Target, a DUF7343 domain-containing protein from the DPANN group: MIGLKNLIEMICDEAIEGDGTLFQSDLVDKSGFDKVKVTRILDKLEGKGFIERKRRGMSNVVILKG

Starting antibody Fv, with each chain numbered sequentially: VH: QVQLQESGPGLVKPSETLSLTCTVSGGSISSSGFYWGWIRQPPGKGLEWIGSIYGSENANYNPSLKSRVTISVDTSKNQFSLKMNSMTAADTAVYYCARGRNYLSVADGIVMSLVIVYWGQGTLVTVSS VL: QSALTQPPSVSGAPGQRVAISCTGSSAFAGLVYVIHWYQQLPRTAPKLLIYGDNRRLSGVPDRFSGSQSGTSASLVITGLQPEDEADYFCQSFDYKARELVFGTGTKVTVL

Backbone model:
């Protein structure tokens, strides 16, 4: 799935290069995917145990799980 | 920007316990999604992973060291620590603390790895015979 | 028991190309794994150079590149510079054993 791979790469690059804070709204903005597609992909990753999401303000923070 | 600094004794007698502390600055040890680990390097030799802890959960240790190693977190001091019992001359090394991150690779499925992004400057521990 | 083997040393003249191999042991056979690379300048801590086989950390010159095929990975330095003289370590993670594994290390000498 092309969208899944691109979003995983985005999450990992941000986690490695940044401070580890990644908002779901930033993924929508940077990926160019609509919100529904990003949500479906994040739901799949969370269901497999690779990420978790925690609400902060009006958006979710996406966190890589160990 | 996160910084890590090791502290503890530079000299340990044989059979005694090594106790090292890593102080984290520029970030919180309570932040989710990070591994906190210890790696050592005997003089002139390679890197050996000692162990790591994810958040404040159970640690994972190098099987060759597991019986004598404990890693712990003190969130109130923004620190994590290493205790290693029964030190011998073979344990003389530079000890590094480190912060790691999961990495996900997409190949034939999703594969998880662990990468170390921040290293402390290292502290030499000499075990005098 | 997982192991990553590297050549002990490689050398090249300034401007030349050197390659460092990182080969998984038989314990890695049949596993898909990901390689990260660290540079350790003399008397300093290691620092992350390349992650996810081939992704350069920000600030790392593009003369450094990585690749992976099966149980073997490679770090290539083109246009070799005197400041590239260092020890280089590959590293992977055995996700079944939950063990972090370092390669044996390679000293790069600039002639």
């Amino acid at each position: 799935m092309i969208g899944l791979k691109n979003l995983i790469e985005m999450i990992c690059d941000e986690a490695i290069e940044g401070d580890g804070t990644l908002f779901q709204s930033d993924l929508v903005d940077k990926s160019g995917f609509d919100k529904v597609k990003v949500t479906r992909i994040l739901d799949k990753l969370e269901g497999k145990g690779f990420i978790e999401r925690k609400r902060r303000g009006m958006s979710n923070v996406v966190i890589l799980k160990g | 920007q996160v910084q890590l600094q090791e502290s503890g004794p530079g000299l340990v007698k044989p059979s005694e316990t090594l106790s090292l502390t890593c102080t984290v600055s520029g970030g919180s040890i309570s932040s989710s999604g990070f591994y906190w680990g210890w790696i050592r390097q005997p003089p002139g030799k390679g890197l050996e992973w000692i162990g790591s802890i994810y958040g404040s959960e159970n640690a994972n240790y190098n099987p060759s060291l597991k019986s004598r190693v404990t890693i712990s977190v003190d969130t109130s001091k923004n620190q994590f620590s290493l205790k290693m019992n029964s030190m011998t001359a073979a344990d003389t090394a530079v000890y590094y603390c480190a912060r790691g991150r999961n990495y996900l690779s997409v190949a034939d499925g999703i594969v998880m790895s662990l990468v170390i992004v921040y290293w402390g400057q290292g502290t030499l521990v000499t075990v005098s015979s | 028991q997982s192991a990553l083997t590297q050549p002990p040393s490689v050398s090249g003249a300034p401007g030349q190309r050197v390659a460092i191999s990182c080969t998984g042991s038989s314990a890695f056979a049949g596993l898909v794994y990901v390689i990260h690379w660290y540079q350790q300048l003399p008397r300093t801590a290691p620092k992350l150079l390349i992650y996810g086989d081939n992704r350069r950390l920000s600030g790392v010159p593009d003369r450094f590149s990585g690749s992976q095929s099966g149980t073997s990975a490679s770090l290539v330095i083109t246009g070799l510079q005197p400041e590239d003289e260092a020890d280089y370590f590959c590293q992977s993670f055995d996700y079944k054993a939950r063990e972090l594994v370092f390669g044996t290390g390679t000293k790069v000498t600039v002639l």

All structures and outcomes here are computed predictions, and none has been tested by experiment.

## Round 1

Problem: What does heavy-chain Asn102Phe, in CDR-H3, do to the starting design?

Solution: Predicted affinity decreases. Asn102 touches target Leu64 and hydrogen-bonds to the Lys65 backbone. Phenylalanine spreads across Leu64, Lys65 and Gly66 but loses that bond, and heavy-chain Tyr54 loses its hold on Gly66. A small polar side chain seems better suited to this exposed backbone.

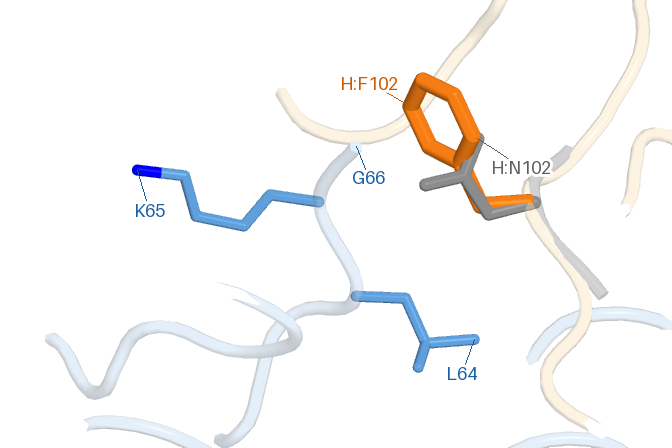
Heavy-chain Asn102Phe beside target Leu64, Lys65 and Gly66, with the old side chain gray, the new one orange and target residues blue. The close-ups each come from a single predicted structure, whose polar contacts are dashed; some don't hold up in repeat predictions, and the text doesn't count them.

## Round 2

Problem: How does light-chain Tyr51Asn, in the framework, fare?

Solution: It ranks far lower. Tyr51 hydrogen-bonds to target Asp13 and rests against Ile16. Asparagine is probably too short to do both, though the complex cannot be modelled reliably enough to tell.

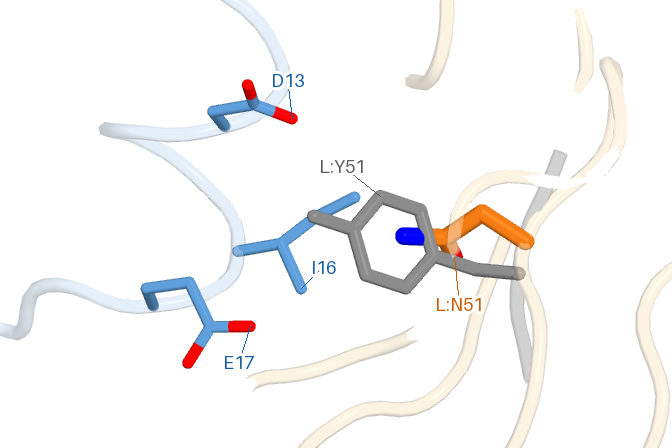
Light-chain Tyr51Asn near target Asp13, Ile16 and Glu17.

## Round 3

Problem: What follows from heavy-chain Ser32Gly and Val117Tyr with light-chain Tyr51Leu?

Solution: A large predicted loss. The original residues touch target Ile63, Ile16 and Asp13, but the variant has no dependable modelled arrangement. Losing Tyr51 is a plausible cause, given round 2, although the other substitutions may contribute.

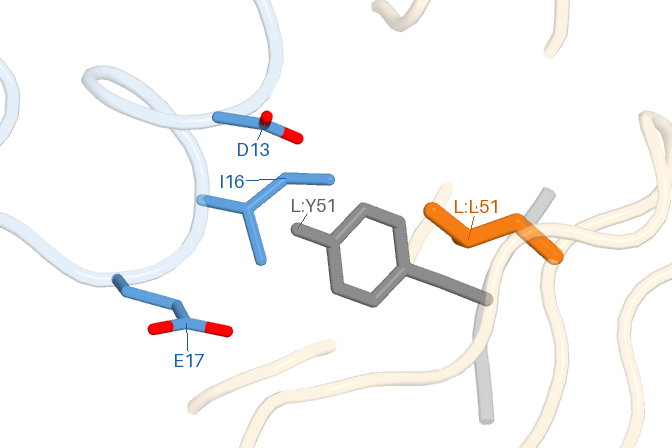
Light-chain Tyr51Leu near target Asp13, Ile16 and Glu17.

## Round 4

Problem: Does heavy-chain Ser32Ile, in CDR-H1, change the ranking?

Solution: It stays about level, so the starting design remains the current lead. Serine and isoleucine both contact target Ile63, and the added hydrophobic bulk finds no new partner.

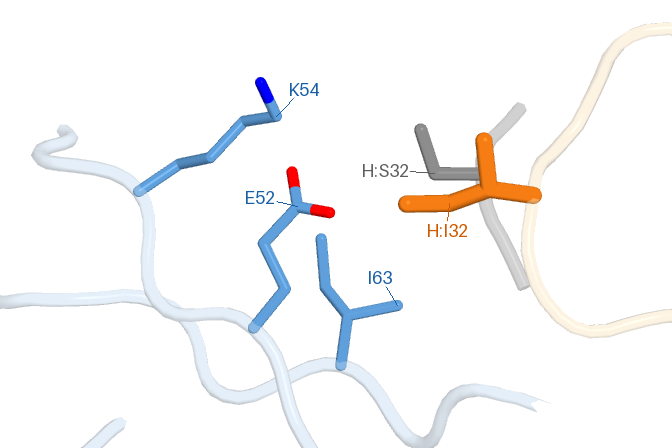
Heavy-chain Ser32Ile near target Glu52, Lys54 and Ile63.

## Round 5

Problem: How do heavy-chain Tyr35Gly, Tyr103Asn and Val115Ile perform together?

Solution: The variant is expected to be a much weaker binder. Glycine gives up Tyr35's contact with target Gly66. Asn103 still meets Cys12 and Ile115 still meets Ile16, but heavy-chain Val117 slips off Ile16. Removing aromatic surface may be the cost, though no substitution is isolated.

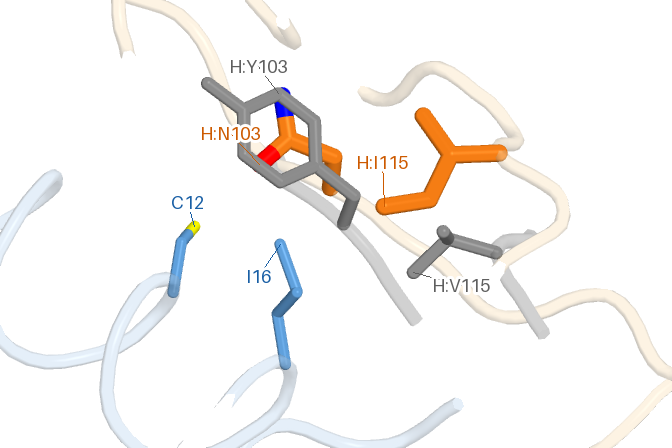
Heavy-chain Tyr103Asn and Val115Ile with target Cys12 and Ile16.

## Round 6

Problem: What is the effect of heavy-chain Met112Arg, in CDR-H3?

Solution: Predicted affinity increases, and this variant becomes the current lead. Methionine has no steady target contact. Arginine lies against target Phe50 and hydrogen-bonds to the backbone of Gly49 and Lys65. Its long arm and guanidinium tip appear well matched to backbone carbonyls beside a hydrophobic patch.

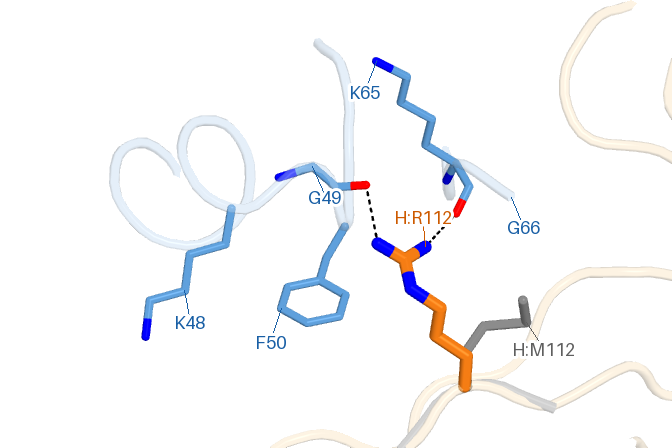
Heavy-chain Met112Arg with target Lys48, Gly49, Phe50, Lys65 and Gly66.

## Round 7

Problem: Where do heavy-chain Asn102Tyr, Val115Tyr and Val117Ala rank against the current lead?

Solution: Far lower. Position 102 shifts from target Leu64 to Lys65 and Gly66. Tyr115 keeps contact with Ile16, while Ala117 no longer reaches it. An aromatic ring at 102, as in round 1, and thinner cover over Ile16 could both matter.

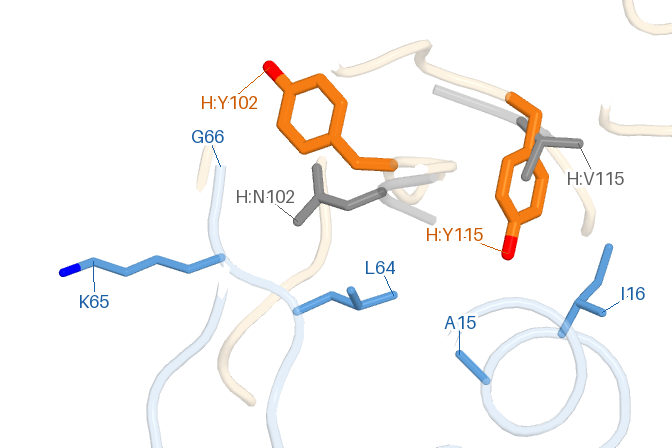
Heavy-chain Asn102Tyr and Val115Tyr with target Ala15, Ile16, Leu64, Lys65 and Gly66.

## Round 8

Problem: What happens with heavy-chain Arg101Tyr, in CDR-H3?

Solution: Predicted affinity is essentially unchanged, and the substitution is not kept. Arginine touches target Ala15, while tyrosine touches Ala15 and Ile16. The site seems to accept either long side chain without needing a charge.

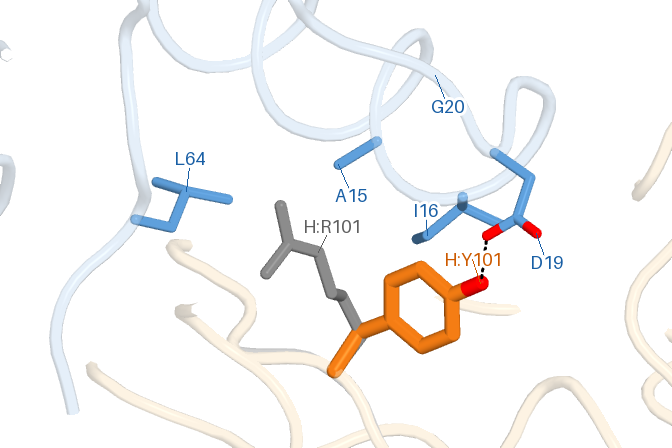
Heavy-chain Arg101Tyr with target Ala15, Ile16, Asp19, Gly20 and Leu64.

## Round 9

Problem: What comes of combining heavy-chain Ser32Asp, Ser56Leu and Arg101Tyr?

Solution: A predicted gain, and all three join Arg112 in the current lead. Ser32 only grazes target Lys54 and Ile63, whereas aspartate forms a salt bridge with Lys54 and sits against Ile63. Position 56, in CDR-H2, has no steady contact before or after, and Tyr101 keeps the Ala15 contact. Heavy-chain Phe34 also gains contact with target Gly20. Since Arg101Tyr alone is neutral, the salt bridge is a likely contributor, but it is not tested separately.

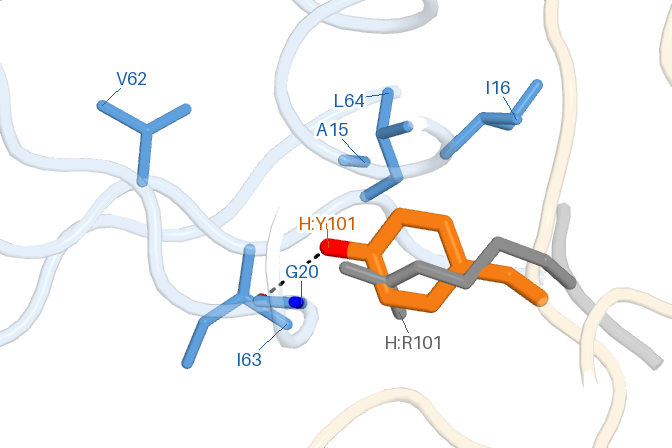
Heavy-chain Arg101Tyr with target Ala15, Ile16, Gly20, Val62, Ile63 and Leu64.

## Round 10

Problem: How does the calculation treat light-chain Tyr51Ile?

Solution: It is strongly disfavored. Isoleucine loses the hydrogen bond to target Asp13 and only brushes Ile16. Heavy-chain Val115 also leaves Ile16, and light-chain Ser58 loses its bond to Glu17. Tyrosine's ring and hydroxyl together appear to steady this whole patch.

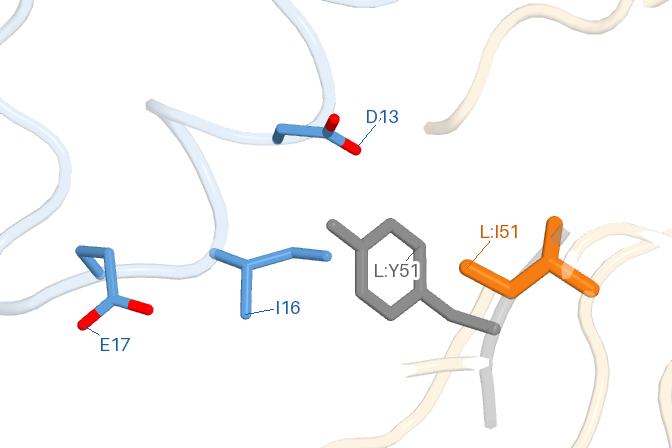
Light-chain Tyr51Ile near target Asp13, Ile16 and Glu17.

## Round 11

Problem: What do heavy-chain Asp32Tyr, Arg99Gln and Val117Thr do?

Solution: Predicted affinity decreases sharply. Tyr32 touches target Lys54 and Ile63 but cannot form the salt bridge. Gln99 drops arginine's hydrogen bond to the Asp19 backbone, while Thr117 stays on Ile16. The lost polar links may explain the result.

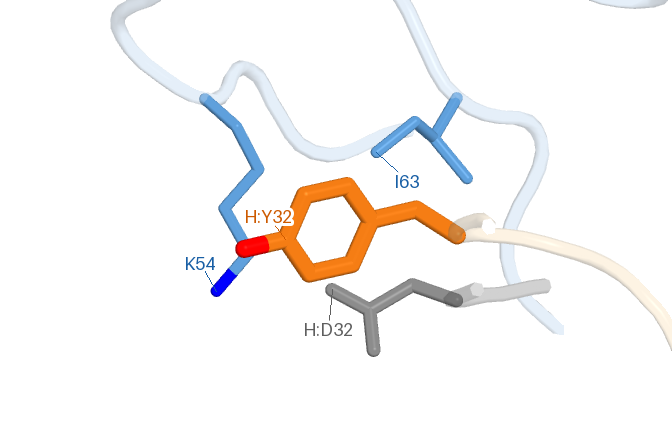
Heavy-chain Asp32Tyr with target Lys54 and Ile63.

## Round 12

Problem: How do heavy-chain Phe34Asn and Arg112His fare with light-chain Ser58Leu?

Solution: They rank much lower. Asn34 loses target Gly20. The shorter His112 touches Gly66 but gives up Phe50 and the bonds to Gly49 and Lys65. Leu58 lacks the hydrogen bond that Ser58's backbone makes to Glu17. Any of these losses could contribute.

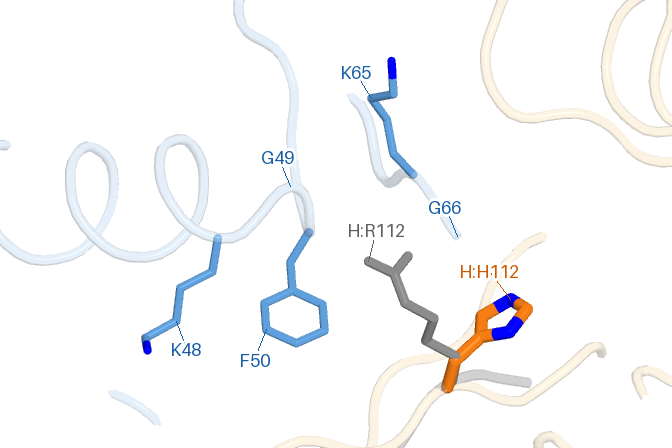
Heavy-chain Arg112His with target Lys48, Gly49, Phe50, Lys65 and Gly66.

## Round 13

Problem: What results from heavy-chain Leu104Arg, Ile110Tyr and Tyr118Phe, all in CDR-H3?

Solution: A weaker binder is expected. Arg104 retains leucine's contacts with target Ile8, Phe50 and Leu64 and adds a bond to the Lys65 backbone. Tyr110 keeps Phe50 but loses Ile8, and position 118 remains marginal. Heavy-chain Arg112 and Tyr54 lose their bonds to Gly49 and Gly66, respectively, suggesting that the larger residues disturb their neighbors.

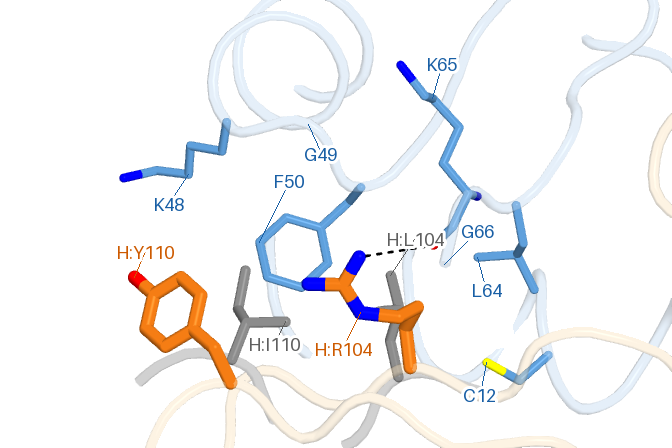
Heavy-chain Leu104Arg and Ile110Tyr with target Cys12, Lys48, Gly49, Phe50, Leu64, Lys65 and Gly66.

## Round 14

Problem: What about heavy-chain Asp32Ala and Leu104Trp with light-chain Tyr51His?

Solution: The set is disfavored by the calculation. Ala32 loses the salt bridge to target Lys54, and His51 keeps Ile16 but loses Asp13. Trp104 gains a bond to the Lys65 backbone but leaves Ile8, while heavy-chain Arg112 loses its hydrogen bonds. Bulk at 104 may again be unsettling, though the effects cannot be separated.

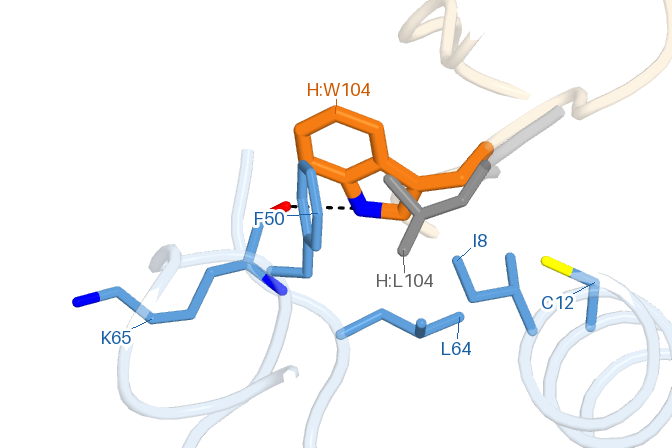
Heavy-chain Leu104Trp with target Ile8, Cys12, Phe50, Leu64 and Lys65.

## Round 15

Problem: How does heavy-chain Arg99Gln perform with light-chain Arg55Glu and Ser58Asn?

Solution: The predicted loss is large. In CDR-L2, Arg55's salt bridge to target Asp13 gives way to a glutamate close to Glu9 and Asp13, where repulsion is likely. Gln99 again loses the Asp19 backbone bond, while Asn58 preserves the link to Glu17.

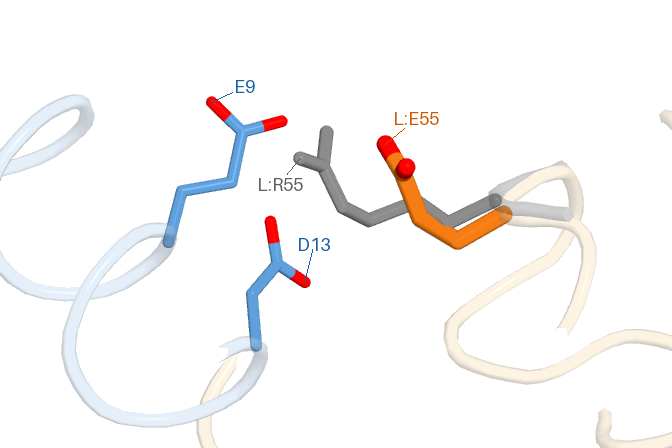
Light-chain Arg55Glu near target Glu9 and Asp13.

## Round 16

Problem: What follows from heavy-chain Asn102Glu with light-chain Tyr51Met and Ser58Lys?

Solution: Predicted affinity decreases greatly. Glu102 still touches target Leu64 and Lys65 but lacks the bond Asn102 makes to the Leu64 backbone in the current lead, plausibly because a carboxylate cannot donate one. Met51 keeps Ile16 but loses Asp13, and Lys58 loses Glu17 despite their opposite charges. The blame may be shared.

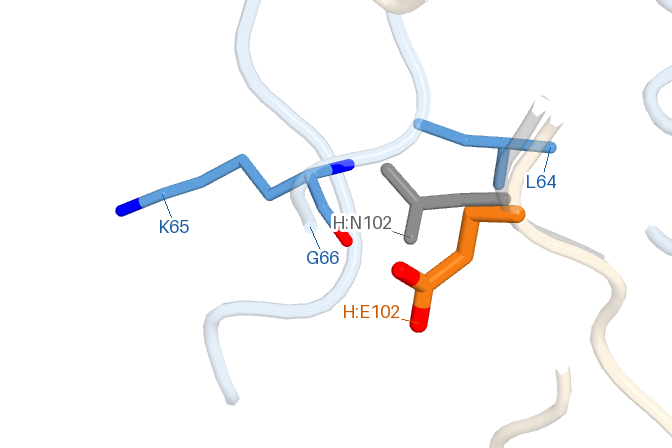
Heavy-chain Asn102Glu with target Leu64, Lys65 and Gly66.

## Round 17

Problem: Does light-chain Leu57Val, in CDR-L2, make a difference?

Solution: It ranks about the same and is not kept. Leucine only skims target Ile16 and Glu17, and valine skims Glu17, so little seems to depend on this side chain.

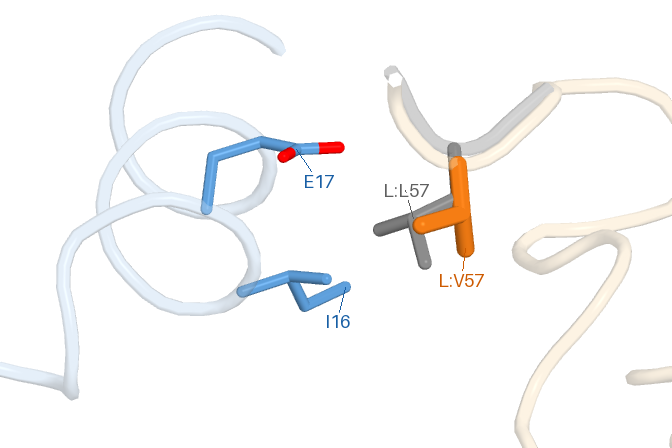
Light-chain Leu57Val near target Ile16 and Glu17.

## What the predictions favor

The best design comes from round 9 and carries heavy-chain Ser32Asp, Ser56Leu, Arg101Tyr and Met112Arg. It ranks far higher than the start, with moderate confidence in its predicted interface.

Final sequence: VH: QVQLQESGPGLVKPSETLSLTCTVSGGSISSDGFYWGWIRQPPGKGLEWIGSIYGLENANYNPSLKSRVTISVDTSKNQFSLKMNSMTAADTAVYYCARGYNYLSVADGIVRSLVIVYWGQGTLVTVSS VL: QSALTQPPSVSGAPGQRVAISCTGSSAFAGLVYVIHWYQQLPRTAPKLLIYGDNRRLSGVPDRFSGSQSGTSASLVITGLQPEDEADYFCQSFDYKARELVFGTGTKVTVL

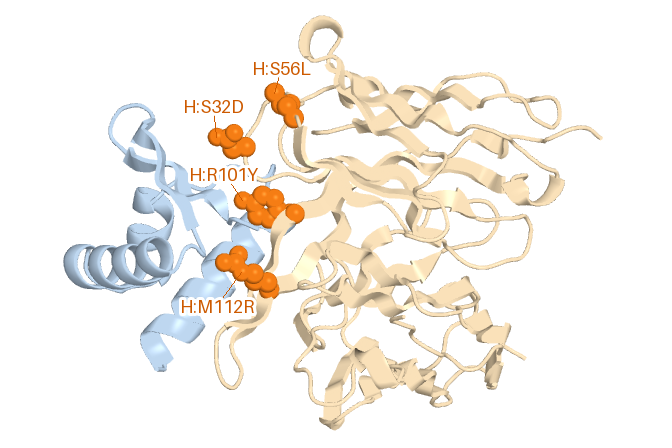
The final complex, with the target pale blue, the binder pale orange and side chains that differ from the start as orange spheres.

The predictions favor hydrophobic cover over target Ile8, Phe50 and Leu64, supplied by heavy-chain Leu104, Val106 and Ile110, and over Cys12 and Ile16, supplied by heavy-chain Tyr103, Val115 and Val117. Light-chain Tyr51 spans target Ile16 and Asp13 with its ring and hydroxyl, and every variant replacing it ranks lower.

Around this core, they favor hydrogen-bond donors facing target backbone: heavy-chain Arg112 at Gly49 and Lys65, the clearest single gain, along with Asn102 at Leu64, Tyr54 at Gly66 and Arg99 at Asp19. Favored designs also pair opposite charges, light-chain Arg55 with target Asp13 and heavy-chain Asp32 with target Lys54, and keep light-chain Ser58's backbone bond to target Glu17. Heavy-chain 101 and light-chain 57 tolerate the substitutions tried.

The calculations argue against replacing light-chain Tyr51 or placing an aromatic ring at heavy-chain 102. Less certainly, because the evidence comes from combined substitutions, they disfavor extra bulk at heavy-chain 104 and 110, shorter side chains at heavy-chain 99 and 112, and negative charge facing target Glu9 and Asp13.